The target is phospholipase A2 from Aspergillus, an enzyme that cleaves a fatty acid from phospholipids. The binding site runs along a helical stretch rich in aromatic and positively charged side chains and extends onto nearby loops.

Target sequence: MAPRQQHNPAARSATCGVSRPTQQQKETCTDYLLFDATLQEFLTYKRDVQGRPPWLDWTDDGCSASMDYPLGFNFHDSCLRHDFGYRNYKEQGRFDHAPSKKAIDARFKQDLVDMCRGVTTPWHRINSHWSCVNCAHLYYRAVRWFGKFGRHVPRVPPFSKKR

Starting minibinder sequence: MKTVTYDEARDAIYRLADDPGSDAQANIDRIVEFMRQNPEAIEEIRRLDLSARMERARRGSSDLTEEQQDAYLRDMDELADRLEEIAQ

Folding the sequences together gives this model.
């Protein structure tokens, strides 16, 4: 988890199977899925509509249709977990606590950077690994500054000004 | 330093993207000082910064050394942190 002093992930994962969770158990399961689980593990839960904890909010709107695949990079799945974090923290009354939003946004950045590790395109190409990481920082910046509205993406000029 | 103009803050943003690492602290300080003097401009500065970063993303990294690539990401995070402090 983000705090160094956590804890047993298996015990936290077990809260996701409780049929009548306390508020604390809902929060623990949420934090497991955000901060301990891999992105693939999170997506496996989300896809298992019958088996996932129904007492969490699984709704999403992705990044947006036009911004889910910048330069061809797959950022869509990372946006699904980011939506989950925002929505469940808001439902739990934890979102407005200062470190909460920052922690969720930092996990999002890490998810994007982790996706970039699979990019092997040569360094001089527009879709290189560095460009992927740069886009990840860009999306992180956007959610840090505009995440309250979630879907606002700054306009990008068609071309740089000439010298 | 005296008043920082919008054009000076904009140019500093472009320098951070075009020549990463070079005079980075001075450029960041210039942007931050403009924002302290003009807090109502925070939204415009944020959009300008993201626009410059999108432009860098489209150019890629072929003109940058490895050191410049690392500096770019580090300096952009530092600028963002400083701007968040002002907005608080």
């Amino acid at each position: 988890m983000a705090p160094r002093q956590q804890h047993n992930p298996a015990a936290r994962s077990a809260t996701c199977g409780v049929s009548r969770p306390t508020q604390q158990q809902k929060e623990t399961c949420t934090d497991y899925l955000l901060f301990d689980a891999t992105l693939q593990e999170f997506l496996t839960y989300k896809r298992d509509v019958q088996g996932r904890p129904p007492w969490l909010d699984w709704t999403d709107d992705g990044c947006s249709a036009s911004m889910d695949y910048p330069l061809g990079f797959n950022f869509h799945d990372s946006c699904l977990r980011h939506d989950f974090g925002y929505r469940n923290y808001k439902e739990q009354g934890r979102f407005d606590h200062a470190p909460s939003k920052k922690a969720i946004d930092a996990r999002f950045k890490q998810d994007l950077v982790d996706m970039c590790r699979g990019v092997t395109t040569p360094w001089h190409r527009i879709n290189s690994h560095w460009s992927c990481v740069n886009c990840a920082h860009l999306y992180y910046r956007a959610v840090r500054w505009f995440g309250k509205f979630g879907r606002h993406v700054p306009r990008v000029p068609p071309f740089s000004k000439k010298r | 330093m005296k008043t920082v103009t919008y054009d000076e803050a904009r140019d500093a943003i472009y320098r951070l993207a075009d020549d990463p690492g070079s005079d980075a602290q001075a450029n960041i300080d210039r942007i931050v000082e403009f924002m302290r003097q003009n807090p109502e401009a925070i939204e415009e500065i944020r959009r300008l910064d993201l626009s410059a970063r999108m432009e860098r993303a489209r150019r890629g990294s072929s003109d940058l050394t490895e050191e410049q690539q690392d500096a770019y990401l580090r300096d952009m995070d530092e600028l963002a942190d400083r701007l968040e402090e002002i907005a608080q």

All structures and outcomes here come from computation, and none has been checked by experiment. The binder has 88 residues, so higher numbers always belong to the target, and lower numbers belong to the binder unless stated otherwise.

In the starting model, binder helices 3 and 4 face the site. L50 lies against the target's L138, R141, W145, F146 and P154, while R56, S61, L64, Q69 and Y72 gather around its W130. D77 forms salt bridges with K109 and R141, and E84 forms one with R144. Each step alters the current lead, the best design so far, and is compared with it.

Step 1. What does E55D, a shorter acidic side chain in helix 3, do?

Result: The substitution is predicted to be tolerated, with about the same affinity. E55 rests against the target's S160 and hydrogen bonds to it, whereas D55 only grazes V156. Elsewhere, R47 gains contacts with F146, P154 and the backbone of H152, and L73 leaves H137. These changes may cancel out, or the bond to S160 may matter little. The starting design remains the current lead.

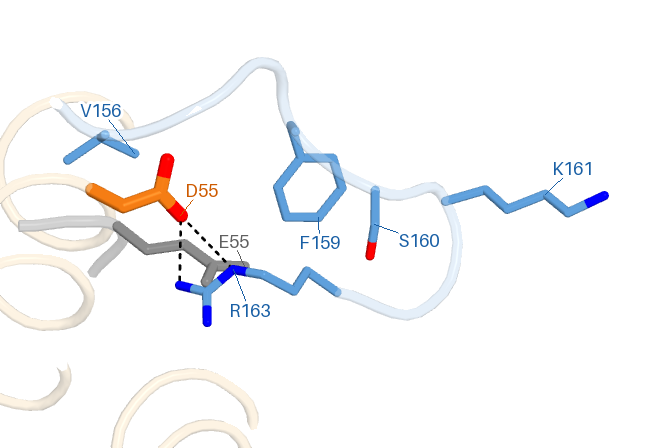
E55D is shown with target V156, F159, S160, K161 and R163, with the old side chain in gray, the new one in orange and the target's residues in blue. The close-ups each come from a single predicted structure, whose polar contacts are dashed; the text counts only contacts that most of the models share.

Step 2. How does the design respond when Y72F removes a hydroxyl from helix 4?

Result: Predicted affinity is higher. Y72 lies against the target's W130, and F72 keeps that contact while also reaching N134. M54 gains contact with C135, although the D77 salt bridge to K109 and the L83 contact with W145 disappear. A ring with no hydroxyl to keep solvated may settle more easily beside the tryptophan. Y72F is carried forward.

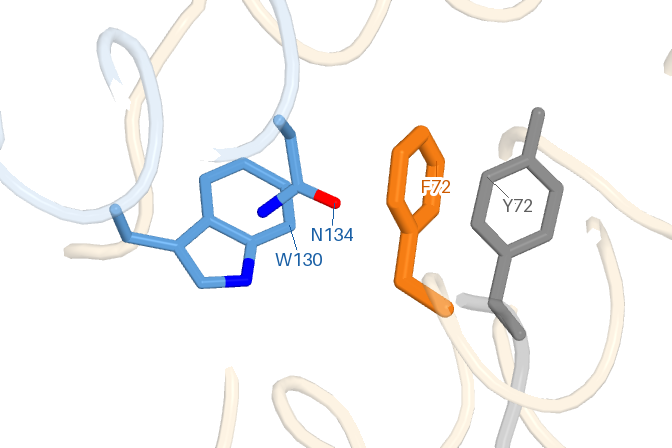
Y72F is shown with target W130 and N134.

Step 3. What happens when F72L replaces that ring with a branched hydrophobic side chain?

Result: The variant is predicted to bind worse. L72 still touches W130 but no longer reaches N134. Hydrophobicity alone seems insufficient here, and the size and flat face of phenylalanine probably help. The current lead keeps F72.

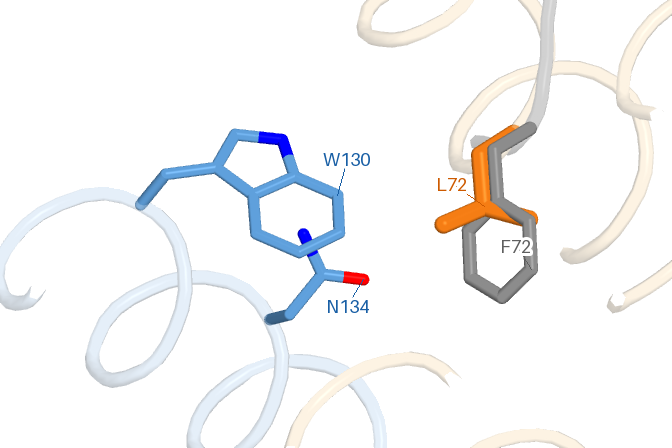
F72L is shown with target W130 and N134.

Step 4. And what of F72N, which puts a small polar amide at the same position?

Result: This substitution is also predicted to be damaging. Like leucine, N72 retains W130 and gives up N134. Its neighbour L73 picks up N134, but L50 loses A142. Of the four residues tried at position 72, only phenylalanine contacts both W130 and N134, which may be why it fares best. F72 stays.

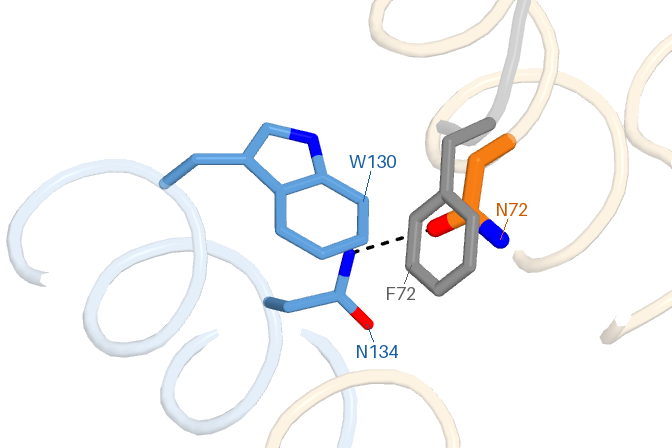
F72N is shown with target W130 and N134.

Step 5. What follows from E84P, near the end of helix 4?

Result: Predicted affinity is far lower. In the current lead, E84 only brushes the target's W145. With proline, the binder cannot be placed reliably on the target, so there are no new contacts to interpret. Proline lacks the backbone hydrogen bond donor that a helix uses, making a distorted helix 4 a plausible cause. The substitution is dropped.

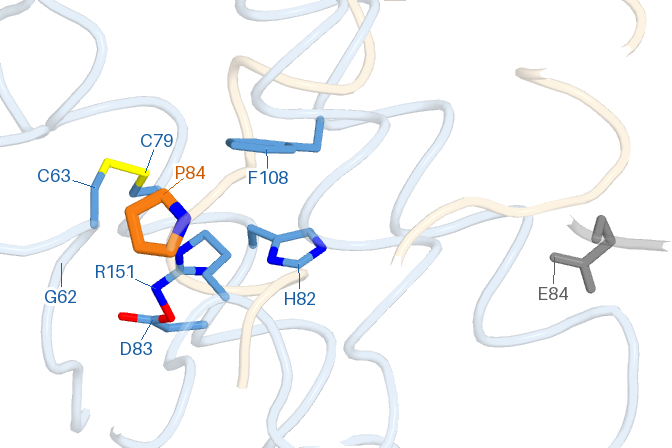
E84P is laid onto the earlier design's pose, with target residues including C63, H82, D83, F108 and R151.

Step 6. What do R46Q in helix 3 and A80G in helix 4 do together?

Result: The pair is predicted to be advantageous. R46 touches only W145 in the current lead, while Q46 lies against both W145 and F146. A80 rests on R141 and W145, which G80 scarcely reaches. Nearby, D77 regains its salt bridge to K109 and adds a backbone hydrogen bond to R141. L73 meets V133, and M54 leaves C135.

Removing a positive charge may suit this basic surface, and removing a methyl group may let helix 4 sit differently against R141. Neither substitution is tested alone, so the credit cannot be divided. Both join the current lead.

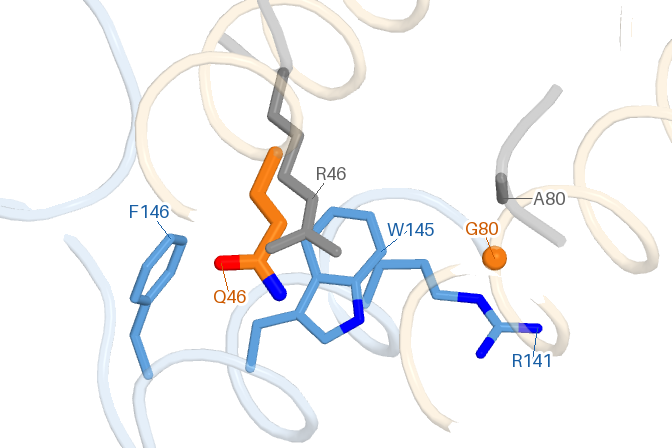
R46Q and A80G are shown with target R141, W145 and F146.

Step 7. How does E84V, which trades an acid for a small hydrophobic residue, fare?

Result: It is predicted to bind far worse. E84 now forms salt bridges with the target's R141 and R144, and V84 replaces them with a faint touch on W145. L50 also loses W145 and F146, and R56 loses W130. New contacts from I42 to W145 and from Q46 and D49 to R141 apparently cannot compensate. The lost charge pairing is a likely cause, perhaps compounded by valine's weak preference for helices. E84 is retained.

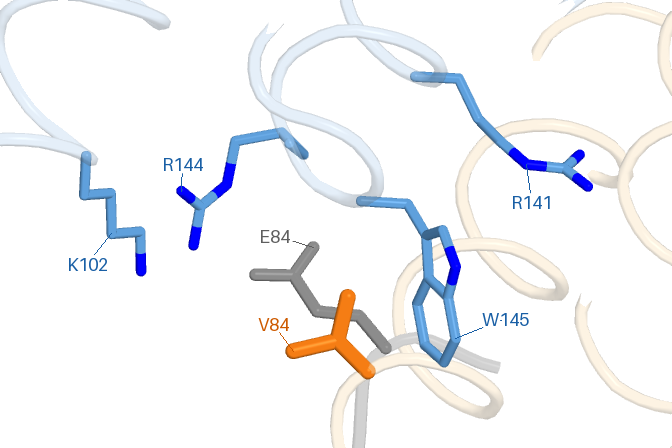
E84V is shown with target K102, R141, R144 and W145.

Step 8. What is the effect of a large aromatic side chain in helix 4, through L83W?

Result: Predicted affinity is lower. L83 sits against the target's W145, but the larger W83 makes only glancing contact with W145 and R141. The binder shifts, and L50 comes away from W145 as well. The indole probably does not fit the space that leucine occupies. L83 stays.

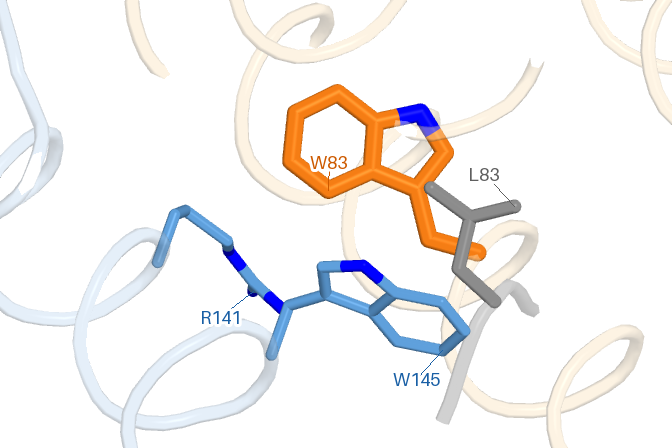
L83W is shown with target R141 and W145.

Step 9. What happens when D81E and L83K are combined in helix 4?

Result: The combination is predicted to be severely damaging. In the current lead, D81 forms a salt bridge with R141 and L83 contacts W145, but the variant has no dependable modelled position on the target. Lysine would bring positive charge close to the target's arginines, and the longer glutamate could upset the salt bridge geometry. Either or both may be responsible, and neither is kept.

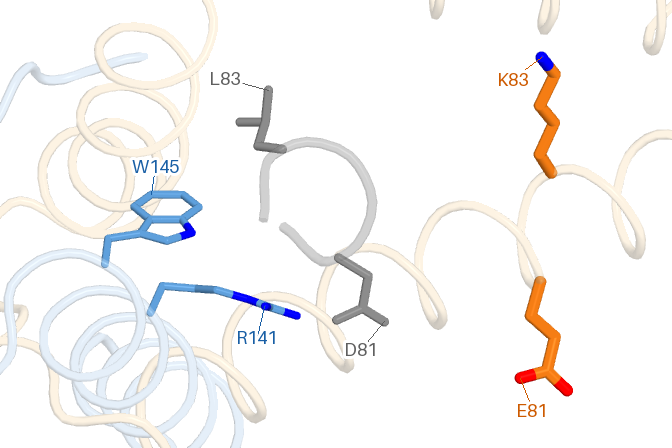
D81E and L83K are laid onto the earlier design's pose, with target R141 and W145.

Step 10. How does L50M, a longer and more flexible hydrophobic residue in helix 3, compare?

Result: The design is predicted to bind worse. L50 nestles against the target's A142, W145 and F146. M50 keeps A142 and W145 and reaches L138 and P154, but lets go of F146. Leucine's compact, branched shape may fit this patch more closely, and methionine has more freedom of movement to lose on binding. The current lead keeps L50.

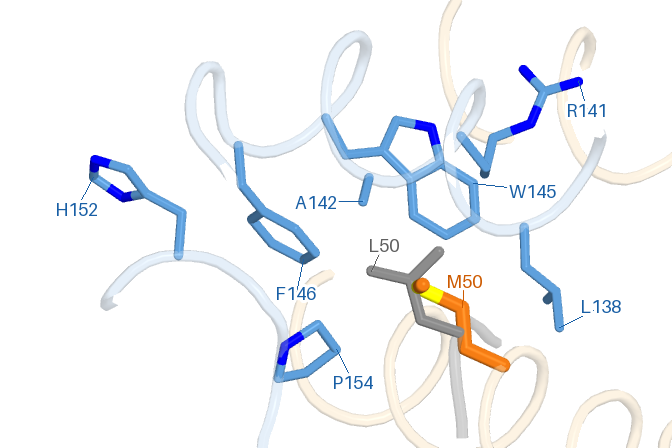
L50M is shown with target residues including L138, A142, W145, F146 and P154.

Step 11. What comes of adding a carboxylate to helix 3 with A57D?

Result: Predicted affinity is much lower. A57 lies against the target's N134 and makes a backbone hydrogen bond to S131. D57 stays against N134 and hydrogen bonds to it instead, but the binder moves. L50 loses W145 and F146, and D77 loses its backbone hydrogen bond to R141, although D49 gains a salt bridge there. This close approach seems to leave little room for a larger, charged group. A57 remains.

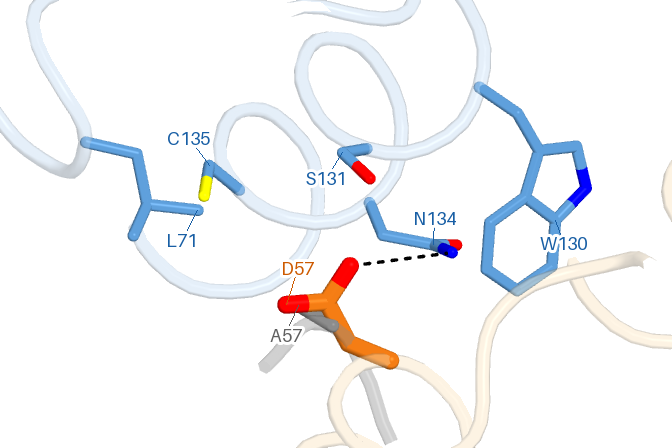
A57D is shown with target L71, W130, S131, N134 and C135.

Step 12. What does I86L, an exchange of isomers near the end of helix 4, do?

Result: The variant is predicted to bind better. Neither I86 nor L86 makes lasting contact with the target. Elsewhere, R47 gains contact with P154, and D77 loses its salt bridge to K109. These contacts do not clearly explain the gain, though leucine's greater preference for helices might steady helix 4. I86L is carried forward.

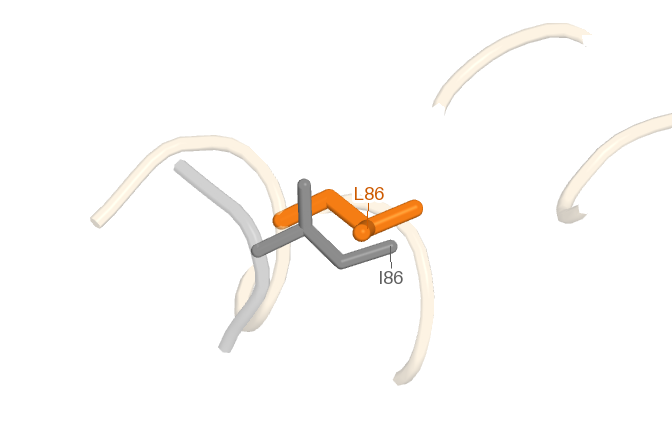
I86L is shown with no target residue close enough to be drawn.

Step 13. What happens when R53M removes a positive charge from helix 3?

Result: The substitution is predicted to be damaging. R53 rests on the target's L138, close to the like charge of R141. M53 removes that apparent repulsion and touches H137, L138 and R141, while D49, A57 and S61 also gain contacts. However, R47 leaves P154, L73 leaves V133, and D77 loses its backbone hydrogen bond to R141. Those losses may outweigh what looks like a local improvement. R53 stays.

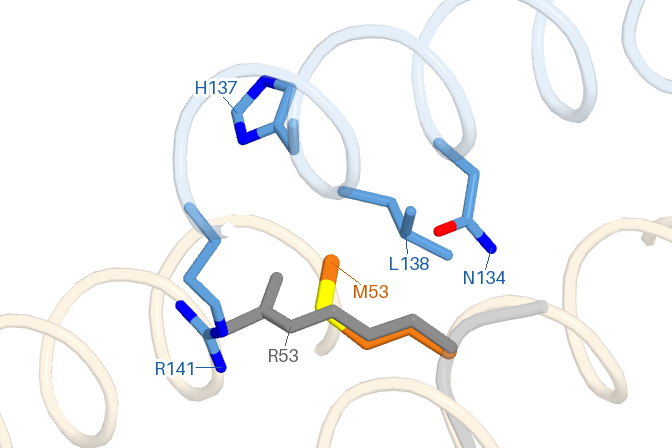
R53M is shown with target N134, H137, L138 and R141.

Step 14. How does the charge reversal R58E in helix 3 turn out?

Result: Predicted affinity is lower. Both R58 and E58 touch the target's L71, so the local contact does not explain the difference. Farther away, D49 trades W145 for a salt bridge with R141, M76 gains H137 and L138, L50 loses F146, and R56 loses W130. Poorer coverage of the target's aromatic residues may be the cost. R58 is kept.

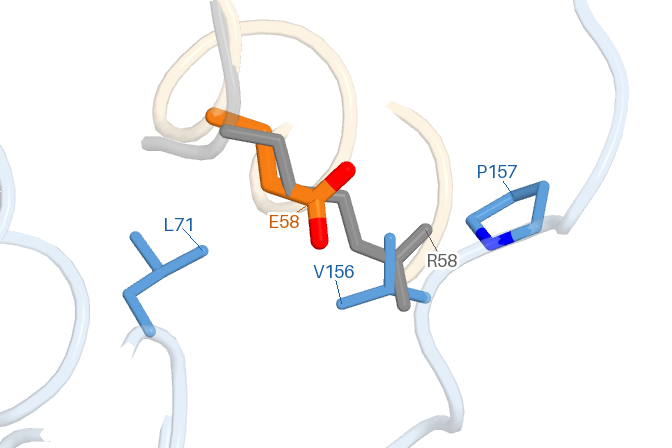
R58E is shown with target L71, V156 and P157.

Step 15. What is the effect of A17S, which adds a hydroxyl in helix 1?

Result: This variant is predicted to bind far worse. Neither A17 nor S17 touches the target consistently, yet the interface changes. D18 gains a salt bridge with R163, I42 meets W145 and R58 meets P158, while D49 loses W145 and L50 loses both A142 and W145. The effect appears indirect, perhaps because serine disturbs the packing between the binder's own helices. A17 is retained.

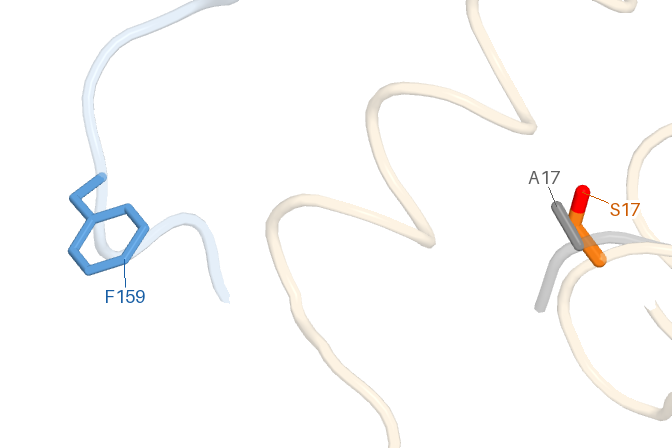
A17S is shown with target F159.

The best design overall is the one from step 12, carrying R46Q, Y72F, A80G and I86L. It is predicted to bind far better than the starting design, and its interface is modelled with confidence.

Final sequence: MKTVTYDEARDAIYRLADDPGSDAQANIDRIVEFMRQNPEAIEEIQRLDLSARMERARRGSSDLTEEQQDAFLRDMDELGDRLEELAQ

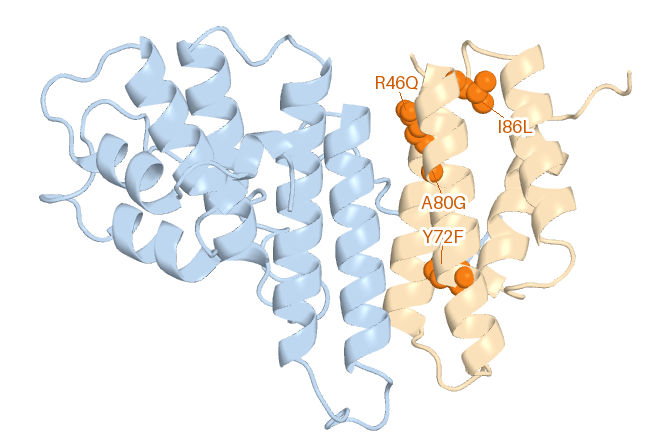
The whole final complex is shown with the target in pale blue, the binder in pale orange and the side chains that differ from the start as orange spheres.

The predictions favor a binder that covers two aromatic patches on this target and pairs acids with its arginines. At the target's W130, phenylalanine at binder position 72 is preferred to tyrosine, leucine or asparagine, with R56, S61, L64, Q69 and L73 completing the surroundings. At the target's W145 and F146, the favored arrangement has leucine at position 50, with L83 also against W145. Glutamine at 46 and glycine at 80 are favored as a pair. The acids D77, D81 and E84 meet the target's R141, and E84 also reaches R144.

Around these positions, the predictions favor a small alanine at 57, arginines at 53 and 58 and, away from the interface, alanine at 17 and leucine at 86. Position 55 accepts either acid. They argue against proline or valine at 84, a bulky ring at 83, aspartate at 57 and the combination of D81E with L83K. Changes that pull L50 away from W145 or F146 repeatedly come with lower predicted affinity, even when new salt bridges or hydrogen bonds appear elsewhere.